The starting design is an 84-residue minibinder that lays two helices against its target, a PAS domain-containing protein from Methylocystis. All structures and binding effects described here are computed predictions, with no experimental measurement behind them.

Target sequence: MRNKVSRELFAYWDALRGARAAPERACFNPGAISAILADTFLIEVDAEGLFPLRVVGTRVNAIRGAELKGTSFLDLWRQEDRQSVHAALVAVVDGVAPLVGGARMRAPGDAQVDLEFLLLPMRHFGKTHSRVLGAISPARAVEWMAAGGASPLEFLSMRIVDAAQAVPLQPPAQSSRRPRLVISNPEKS

Starting design: MSGGGSPALQAFKAEKRAELAAYDRKYQQMKADLKADFDRKMAAARGSSRRVRADIKRDYSRRHDDLLTQMVTIWDNYIRLINL

Backbone model:
Amino acid sequence: MRNKVSRELFAYWDALRGARAAPERACFNPGAISAILADTFLIEVDAEGLFPLRVVGTRVNAIRGAELKGTSFLDLWRQEDRQSVHAALVAVVDGVAPLVGGARMRAPGDAQVDLEFLLLPMRHFGKTHSRVLGAISPARAVEWMAAGGASPLEFLSMRIVDAAQAVPLQPPAQSSRRPRLVISNPEKS
Amino acid sequence: MSGGGSPALQAFKAEKRAELAAYDRKYQQMKADLKADFDRKMAAARGSSRRVRADIKRDYSRRHDDLLTQMVTIWDNYIRLINL
């Protein structure tokens, strides 16, 4: 089940793009998603493949207890998972398709929190290799995120979110292998 | 449900909503001005080299990101105050 934040961001993004595969970044209006804005972020698609964060909501900053603007999105993740996260970003950018995934973190006191993340392609002057809009959220409000200081994120899963027909799932590659993209069925409801 | 809103708290929240609305109007104006400046520069650069036109686009993209960052920060801060 997708989290409310992911559903709201996806609905906004889907309405904004209309018939195109992705919306223009210039059309993004923070006032339209004010209720979830703190859970959102904007990633630059750079030539070096570092994917720096350019706009970061306050609850996303709270995951690390720091200002994340200018840091690589990959730096949020455990080192062994960064290759899988990089593959997810490449899949979104190259496929011009939404991607949803599962993540996990350990809060202070060894509490385990499962998170959902959403990555959405954006166009800039018609080009899709420019920005990725995203969100990350727990299934329920968690006071520790406001306090900061959580461990790096663990990558659990990903799938392309597409209105096209579902394709049989293939397990994600191990983090030490080249990642493989499998289109999953989004029609669970 | 929250434990009710004193008149003082309700007045504070209304003030913050009004301030946020003013920032949003300013943001929309600044975004429109940035787009108009970009359009003028691109029109003047018609027939110019690819590098000249790319520089204009890069500068616009940077300024647009900076403006959006400022407005997201403002929205985040005010939403917290409004939801006290």

The binder's second helix supplies most of the interface. Toward one end, its Lys57, Tyr60 and Ser61 meet a target loop carrying His124 and Phe125. In the middle, its His64 and Asp65 face the target's Arg25, with Asp65 also reaching Arg131. Farther along, its Leu68, Val72 and Trp75 cover a largely nonpolar target surface that includes Pro30, Leu37 and Val55, and its Asp76 meets the target's Thr58. From the first helix, Tyr27 and Phe38 rest on the target's Pro30 and Phe125, respectively.

What happens with Tyr60Leu, which trades an aromatic ring on the second helix for a smaller, branched side chain? The mutant ranks about the same, so the starting design remains the running best. Tyrosine lies against the target's His124 and Phe125, whereas leucine keeps only Phe125. With small contact shifts elsewhere along the helix, a nonpolar side chain on Phe125 appears to be enough.

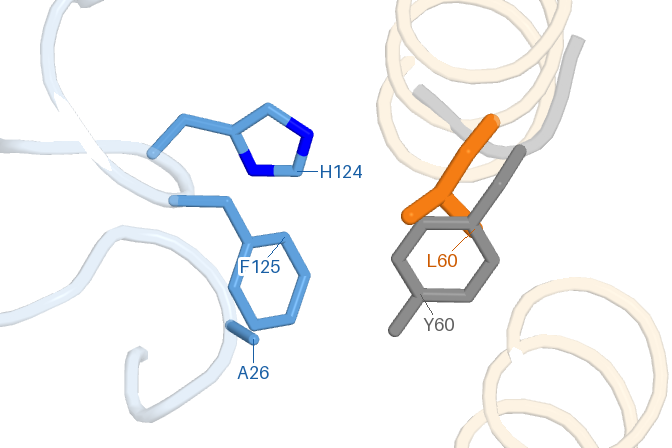
Tyr60Leu is shown near the target's Ala26, His124 and Phe125, with the old side chain in gray, the new one in orange and target residues in blue. Dashes in these pictures mark polar contacts in a single prediction; the discussion ignores those that don't recur across predictions.

How does His64Arg fare, in the middle of the same helix? Predicted affinity falls steeply, and the substitution is dropped. The histidine hydrogen-bonds to the target's Arg25 and touches Ala26, but the arginine mutant cannot be placed reliably on the target. A likely reason is repulsion, since a long, positively charged side chain now sits where it would face another arginine.

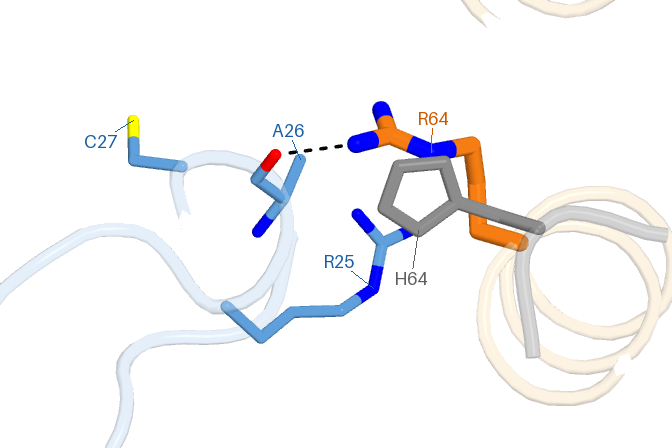
His64Arg is shown with the target's Arg25, Ala26 and Cys27.

And Asp76His, toward the far end of that helix? This mutant ranks far worse than the starting design. Aspartate fits against the target's Ala38 and Thr58 and hydrogen-bonds to the Thr58 backbone. With histidine, no dependable bound arrangement emerges, so we can only infer that a bulkier, mostly neutral ring is a poor substitute for the compact carboxylate.

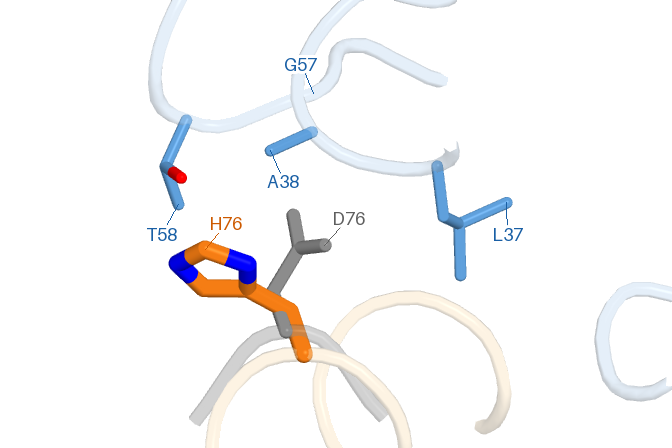
Asp76His appears beside the target's Leu37, Ala38, Gly57 and Thr58.

What if position 64 takes an acid, as in His64Glu? Predicted affinity rises sharply, and this mutant becomes the running best. Where histidine bonded to the target's Arg25 and touched Ala26, glutamate has a backbone-mediated hydrogen bond with Arg25 and a hydrogen bond to the target's His124. Nearby, the binder's Arg62 gains a salt bridge to the target's Glu44, though it also comes close to the like-charged Arg54. Given how arginine fared at position 64, a reasonable reading is that negative charge suits the surroundings of Arg25.

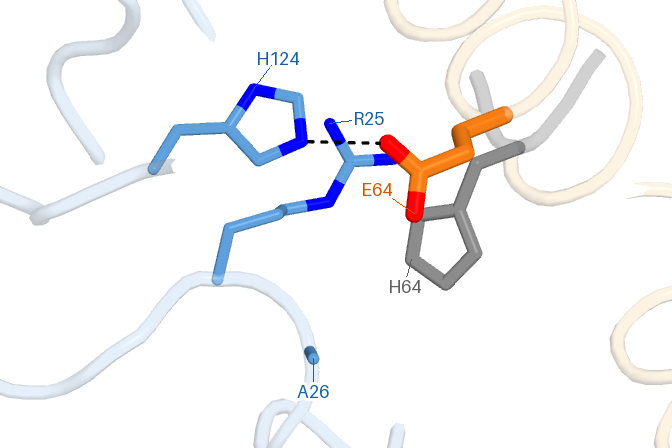
His64Glu is drawn with the target's Arg25, Ala26 and His124.

With Glu64 in place, what does Arg62Tyr do, just along the helix? The predicted effect is positive, and Tyr62 joins Glu64 in the running best. Arginine was in a mixed position, attracted to the target's Glu44 but close to its Arg54. Tyrosine hydrogen-bonds to Glu44 and lies against both residues. Giving up a salt bridge may pay here because the neutral ring keeps a polar link while removing the repulsion.

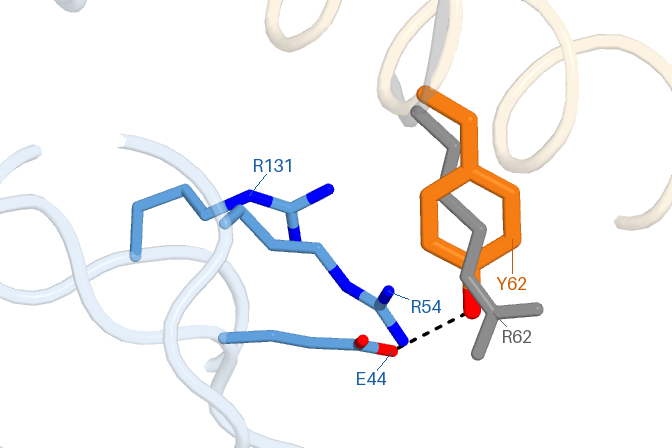
Arg62Tyr is shown among the target's Glu44, Arg54 and Arg131.

What comes of Asp65Asn, which keeps the shape of a central helix residue but removes its charge? Predicted affinity decreases greatly, so Asp65 stays. Aspartate forms salt bridges with the target's Arg25 and Arg131 and touches Arg54, while asparagine manages only a hydrogen bond to Arg25. The binder's Tyr62 also loses its hold on the target's Glu44. Because aspartate and asparagine are so alike in size, charge is the probable explanation.

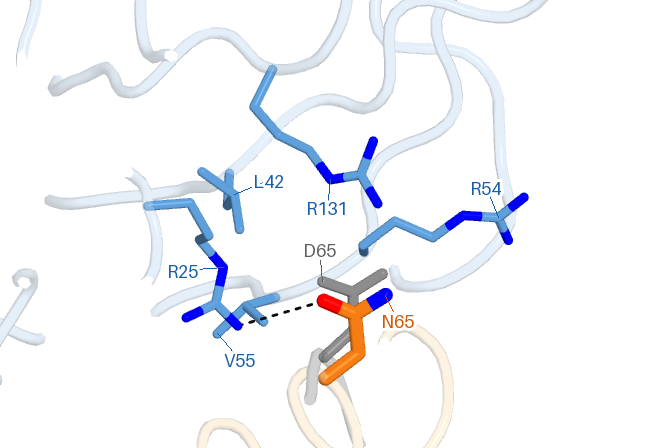
Asp65Asn is pictured with the target's Arg25, Leu42, Arg54, Val55 and Arg131.

How about Arg58Lys, an exchange of positive side chains earlier in the second helix? Predicted affinity is essentially unchanged, and the running best keeps its arginine. That arginine has no consistent partner on the target, and lysine only grazes the target's Glu44, so there is little at the interface to tell them apart.

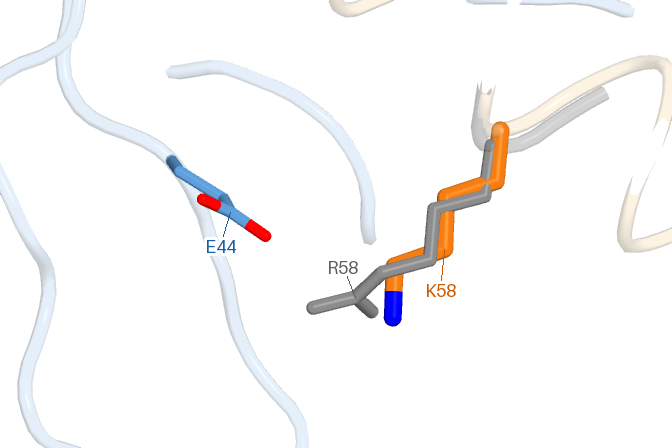
Arg58Lys is shown with the target's Glu44.

What if the same side chain is cut back to a methyl group, with Arg58Ala? The mutant ranks worse and is set aside. Neither arginine nor alanine keeps a steady contact with the target, so the contacts do not explain the result. Since lysine is tolerated, a long, positive side chain might help through longer-range electrostatics or within the binder itself, but that is conjecture.

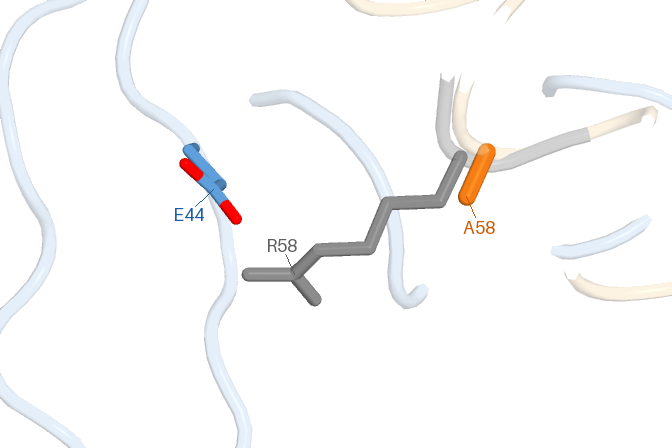
Arg58Ala is shown with the target's Glu44.

Where does Val72Glu, in the later part of the helix, leave the design? The predicted effect is strongly negative, and valine is retained. In the running best it rests against the target's Val55, whereas the glutamate mutant finds no convincing way to sit on the target. Burying a carboxylate against a nonpolar surface strips away its water without offering a partner, which plausibly accounts for the loss.

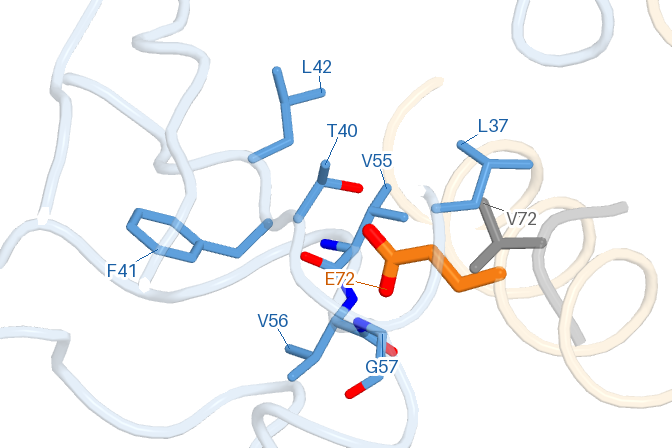
Val72Glu is overlaid on the earlier design's pose, near target residues including Leu37, Phe41, Leu42 and Val55.

What follows when Glu64Gly removes the side chain at position 64 altogether? Predicted affinity falls, and Glu64 is kept. Glutamate lies along the target's Arg25 and hydrogen-bonds to His124, while glycine merely brushes Arg25. New contacts elsewhere, including one between the binder's Asp76 and the target's Ala38, do not make up the difference. The glutamate side chain seems to contribute in its own right, although glycine's tendency to loosen helices may also play a part.

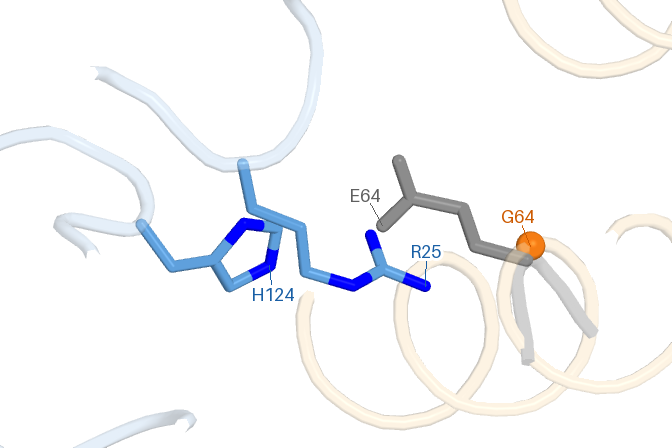
Glu64Gly appears with the target's Arg25 and His124.

What about Gly5Ser, in the loop near the binder's amino terminus? The ranking holds about level, and the substitution is not carried forward. Neither residue engages the target in any lasting way, which fits a position lying away from the interface.

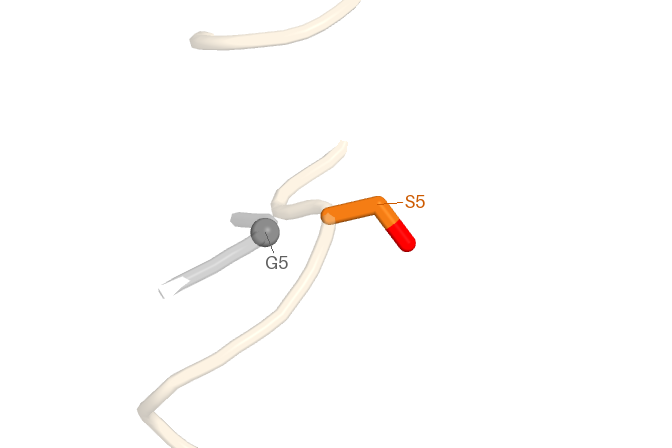
Gly5Ser is shown with no target residue near enough to draw.

Back on the second helix, how does the smaller ring of Trp75Phe compare? Predicted affinity stays about where it was, leaving the running best unchanged. Tryptophan covers the target's Gly31, Ser34 and Leu37; phenylalanine keeps Gly31 and Leu37 and exchanges Ser34 for Pro30. The binder's Lys31 also gains a hydrogen bond to the backbone of the target's Phe28. The full bulk of tryptophan appears dispensable.

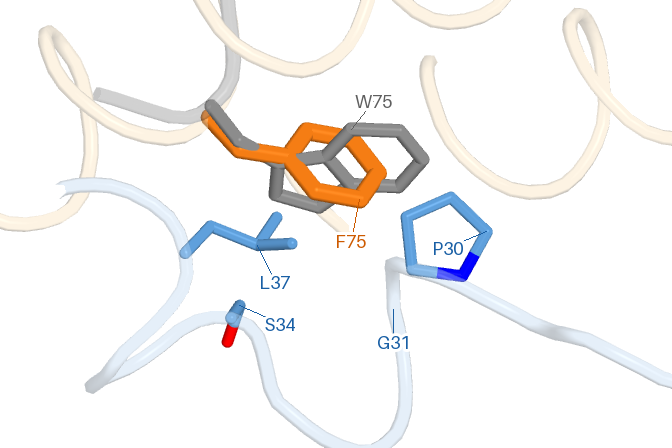
Trp75Phe is drawn against the target's Pro30, Gly31, Ser34 and Leu37.

What does an aromatic ring do at the center of the helix, in Asp65Tyr? The mutant ranks far worse and is discarded. Aspartate pairs with the target's Arg25 and Arg131, but with tyrosine there is no trustworthy model of the complex. As with asparagine, the missing charge is the likely cause, and the large ring may add crowding.

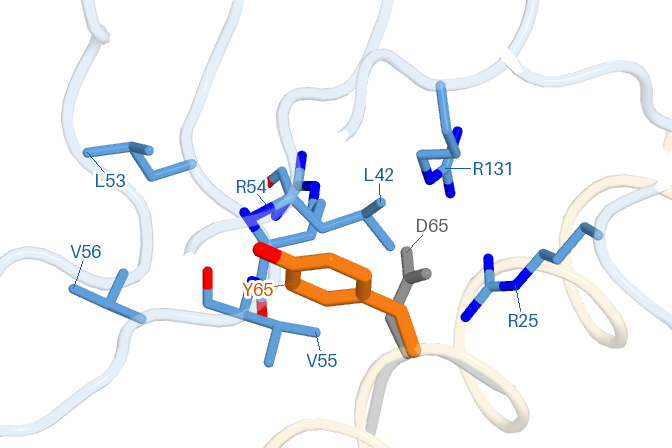
Asp65Tyr is overlaid on the earlier design's pose, near target residues including Arg25, Leu42, Arg54 and Arg131.

Suppose position 60 becomes acidic, with Tyr60Asp: which way does the design move? Predicted affinity decreases, so tyrosine stays. Aspartate gains a hydrogen bond to the target's His124 but gives up the ring's packing against His124 and Phe125, and the binder's Glu64 loses its own bond to His124. Leucine kept the Phe125 contact and was tolerated in the starting design, which suggests that nonpolar cover for Phe125 is what matters here.

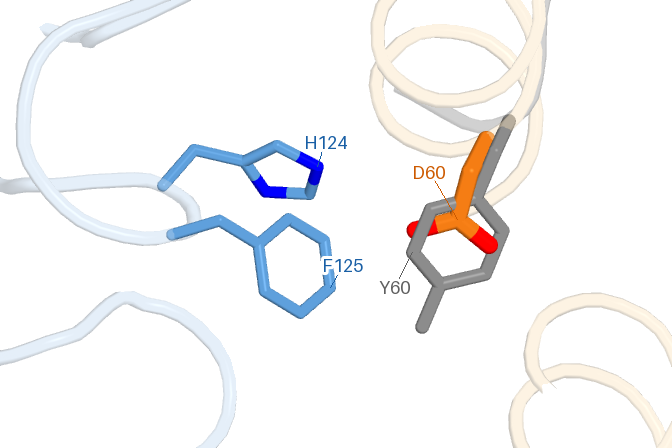
Tyr60Asp is shown beside the target's His124 and Phe125.

What is the effect of Trp75Asn, which puts a small amide in place of the large ring late in the helix? Predicted affinity increases, and Asn75 enters the running best alongside Tyr62 and Glu64. Asparagine lets go of the target's Gly31, still touches Ser34 and Leu37, and adds a hydrogen bond to the Ser34 backbone. The bond from the binder's Lys31 to the target's Phe28 backbone appears too, but it also came with phenylalanine, without benefit. The new bond to Ser34 is therefore the likelier source of the gain.

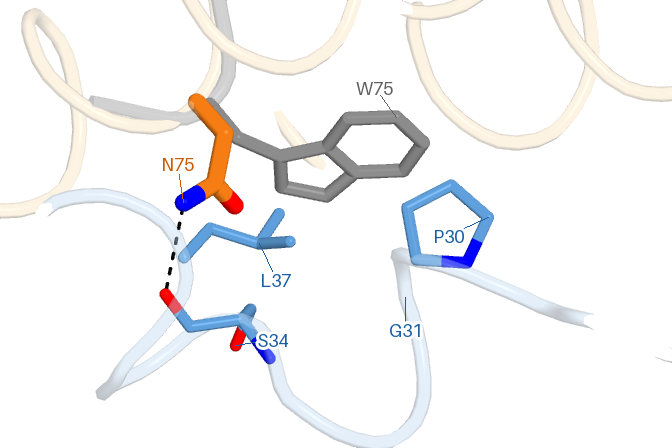
Trp75Asn is drawn against the target's Pro30, Gly31, Ser34 and Leu37.

How does the design respond to Asp65Glu, which lengthens the central acid by one carbon? The predicted effect is roughly neutral, and Asp65 remains. Glutamate preserves the salt bridges to the target's Arg25 and Arg131, adds one to Arg54 and reaches Leu42 and Val55. Its neighbors adjust, with the binder's Glu64 gaining a salt bridge to the target's Arg25 but losing its hydrogen bonds to Arg25 and His124. Either acid seems to serve, and extra contacts need not mean higher predicted affinity.

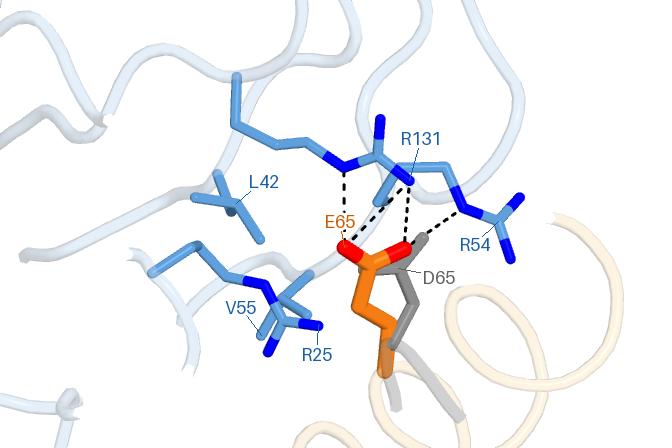
Asp65Glu is pictured with the target's Arg25, Leu42, Arg54, Val55 and Arg131.

And what of Ser61Thr, which adds a methyl group to a small polar residue on the second helix? The mutant ranks about level with the running best, which keeps serine. Both residues hydrogen-bond to the target's His124. Threonine also presses against that ring, while the binder's Glu64 loses its backbone-mediated bond with the target's Arg25, so a small gain and a small loss may cancel.

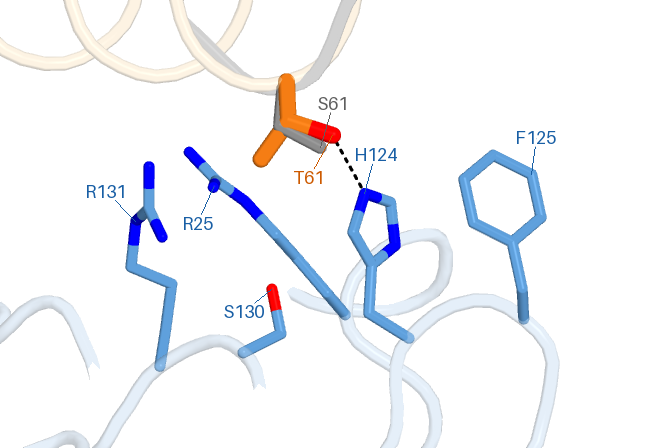
Ser61Thr appears with the target's Arg25, His124, Phe125, Ser130 and Arg131.

The best design overall carries Arg62Tyr/His64Glu/Trp75Asn. It ranks far better than the starting design, and its interface is predicted with confidence.

Final design: MSGGGSPALQAFKAEKRAELAAYDRKYQQMKADLKADFDRKMAAARGSSRRVRADIKRDYSYREDDLLTQMVTINDNYIRLINL

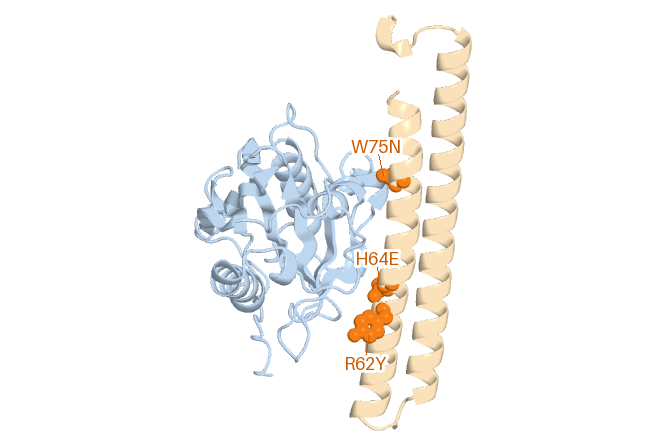
The whole final complex is shown with the target in pale blue, the binder in pale orange and the side chains of Arg62Tyr/His64Glu/Trp75Asn as orange spheres.

So what does this target want from a binder? Above all, the predictions favor a helix with an acidic center: glutamate at binder position 64, beside the target's Arg25 and His124, and aspartate or glutamate at 65, pairing with the target's Arg25 and Arg131. At 62, where the target presents Glu44 and Arg54 together, they prefer a neutral, hydrogen-bonding tyrosine to arginine. On either side they favor nonpolar contact, with tyrosine or leucine at 60 against the target's Phe125 and valine at 72 on the surface formed by its Leu37 and Val55. Toward the end of the helix they favor compact polar residues, with asparagine at 75 bonding to the target's Ser34 backbone and aspartate at 76 bonding to its Thr58.

The largest predicted penalties come from arginine at binder position 64, a neutral residue at 65, glutamate at 72 and histidine at 76. Glycine at 64, aspartate at 60 and alanine at 58 cost less but are also disfavored, while conservative exchanges at 5, 58 and 61 leave predicted affinity much as it is.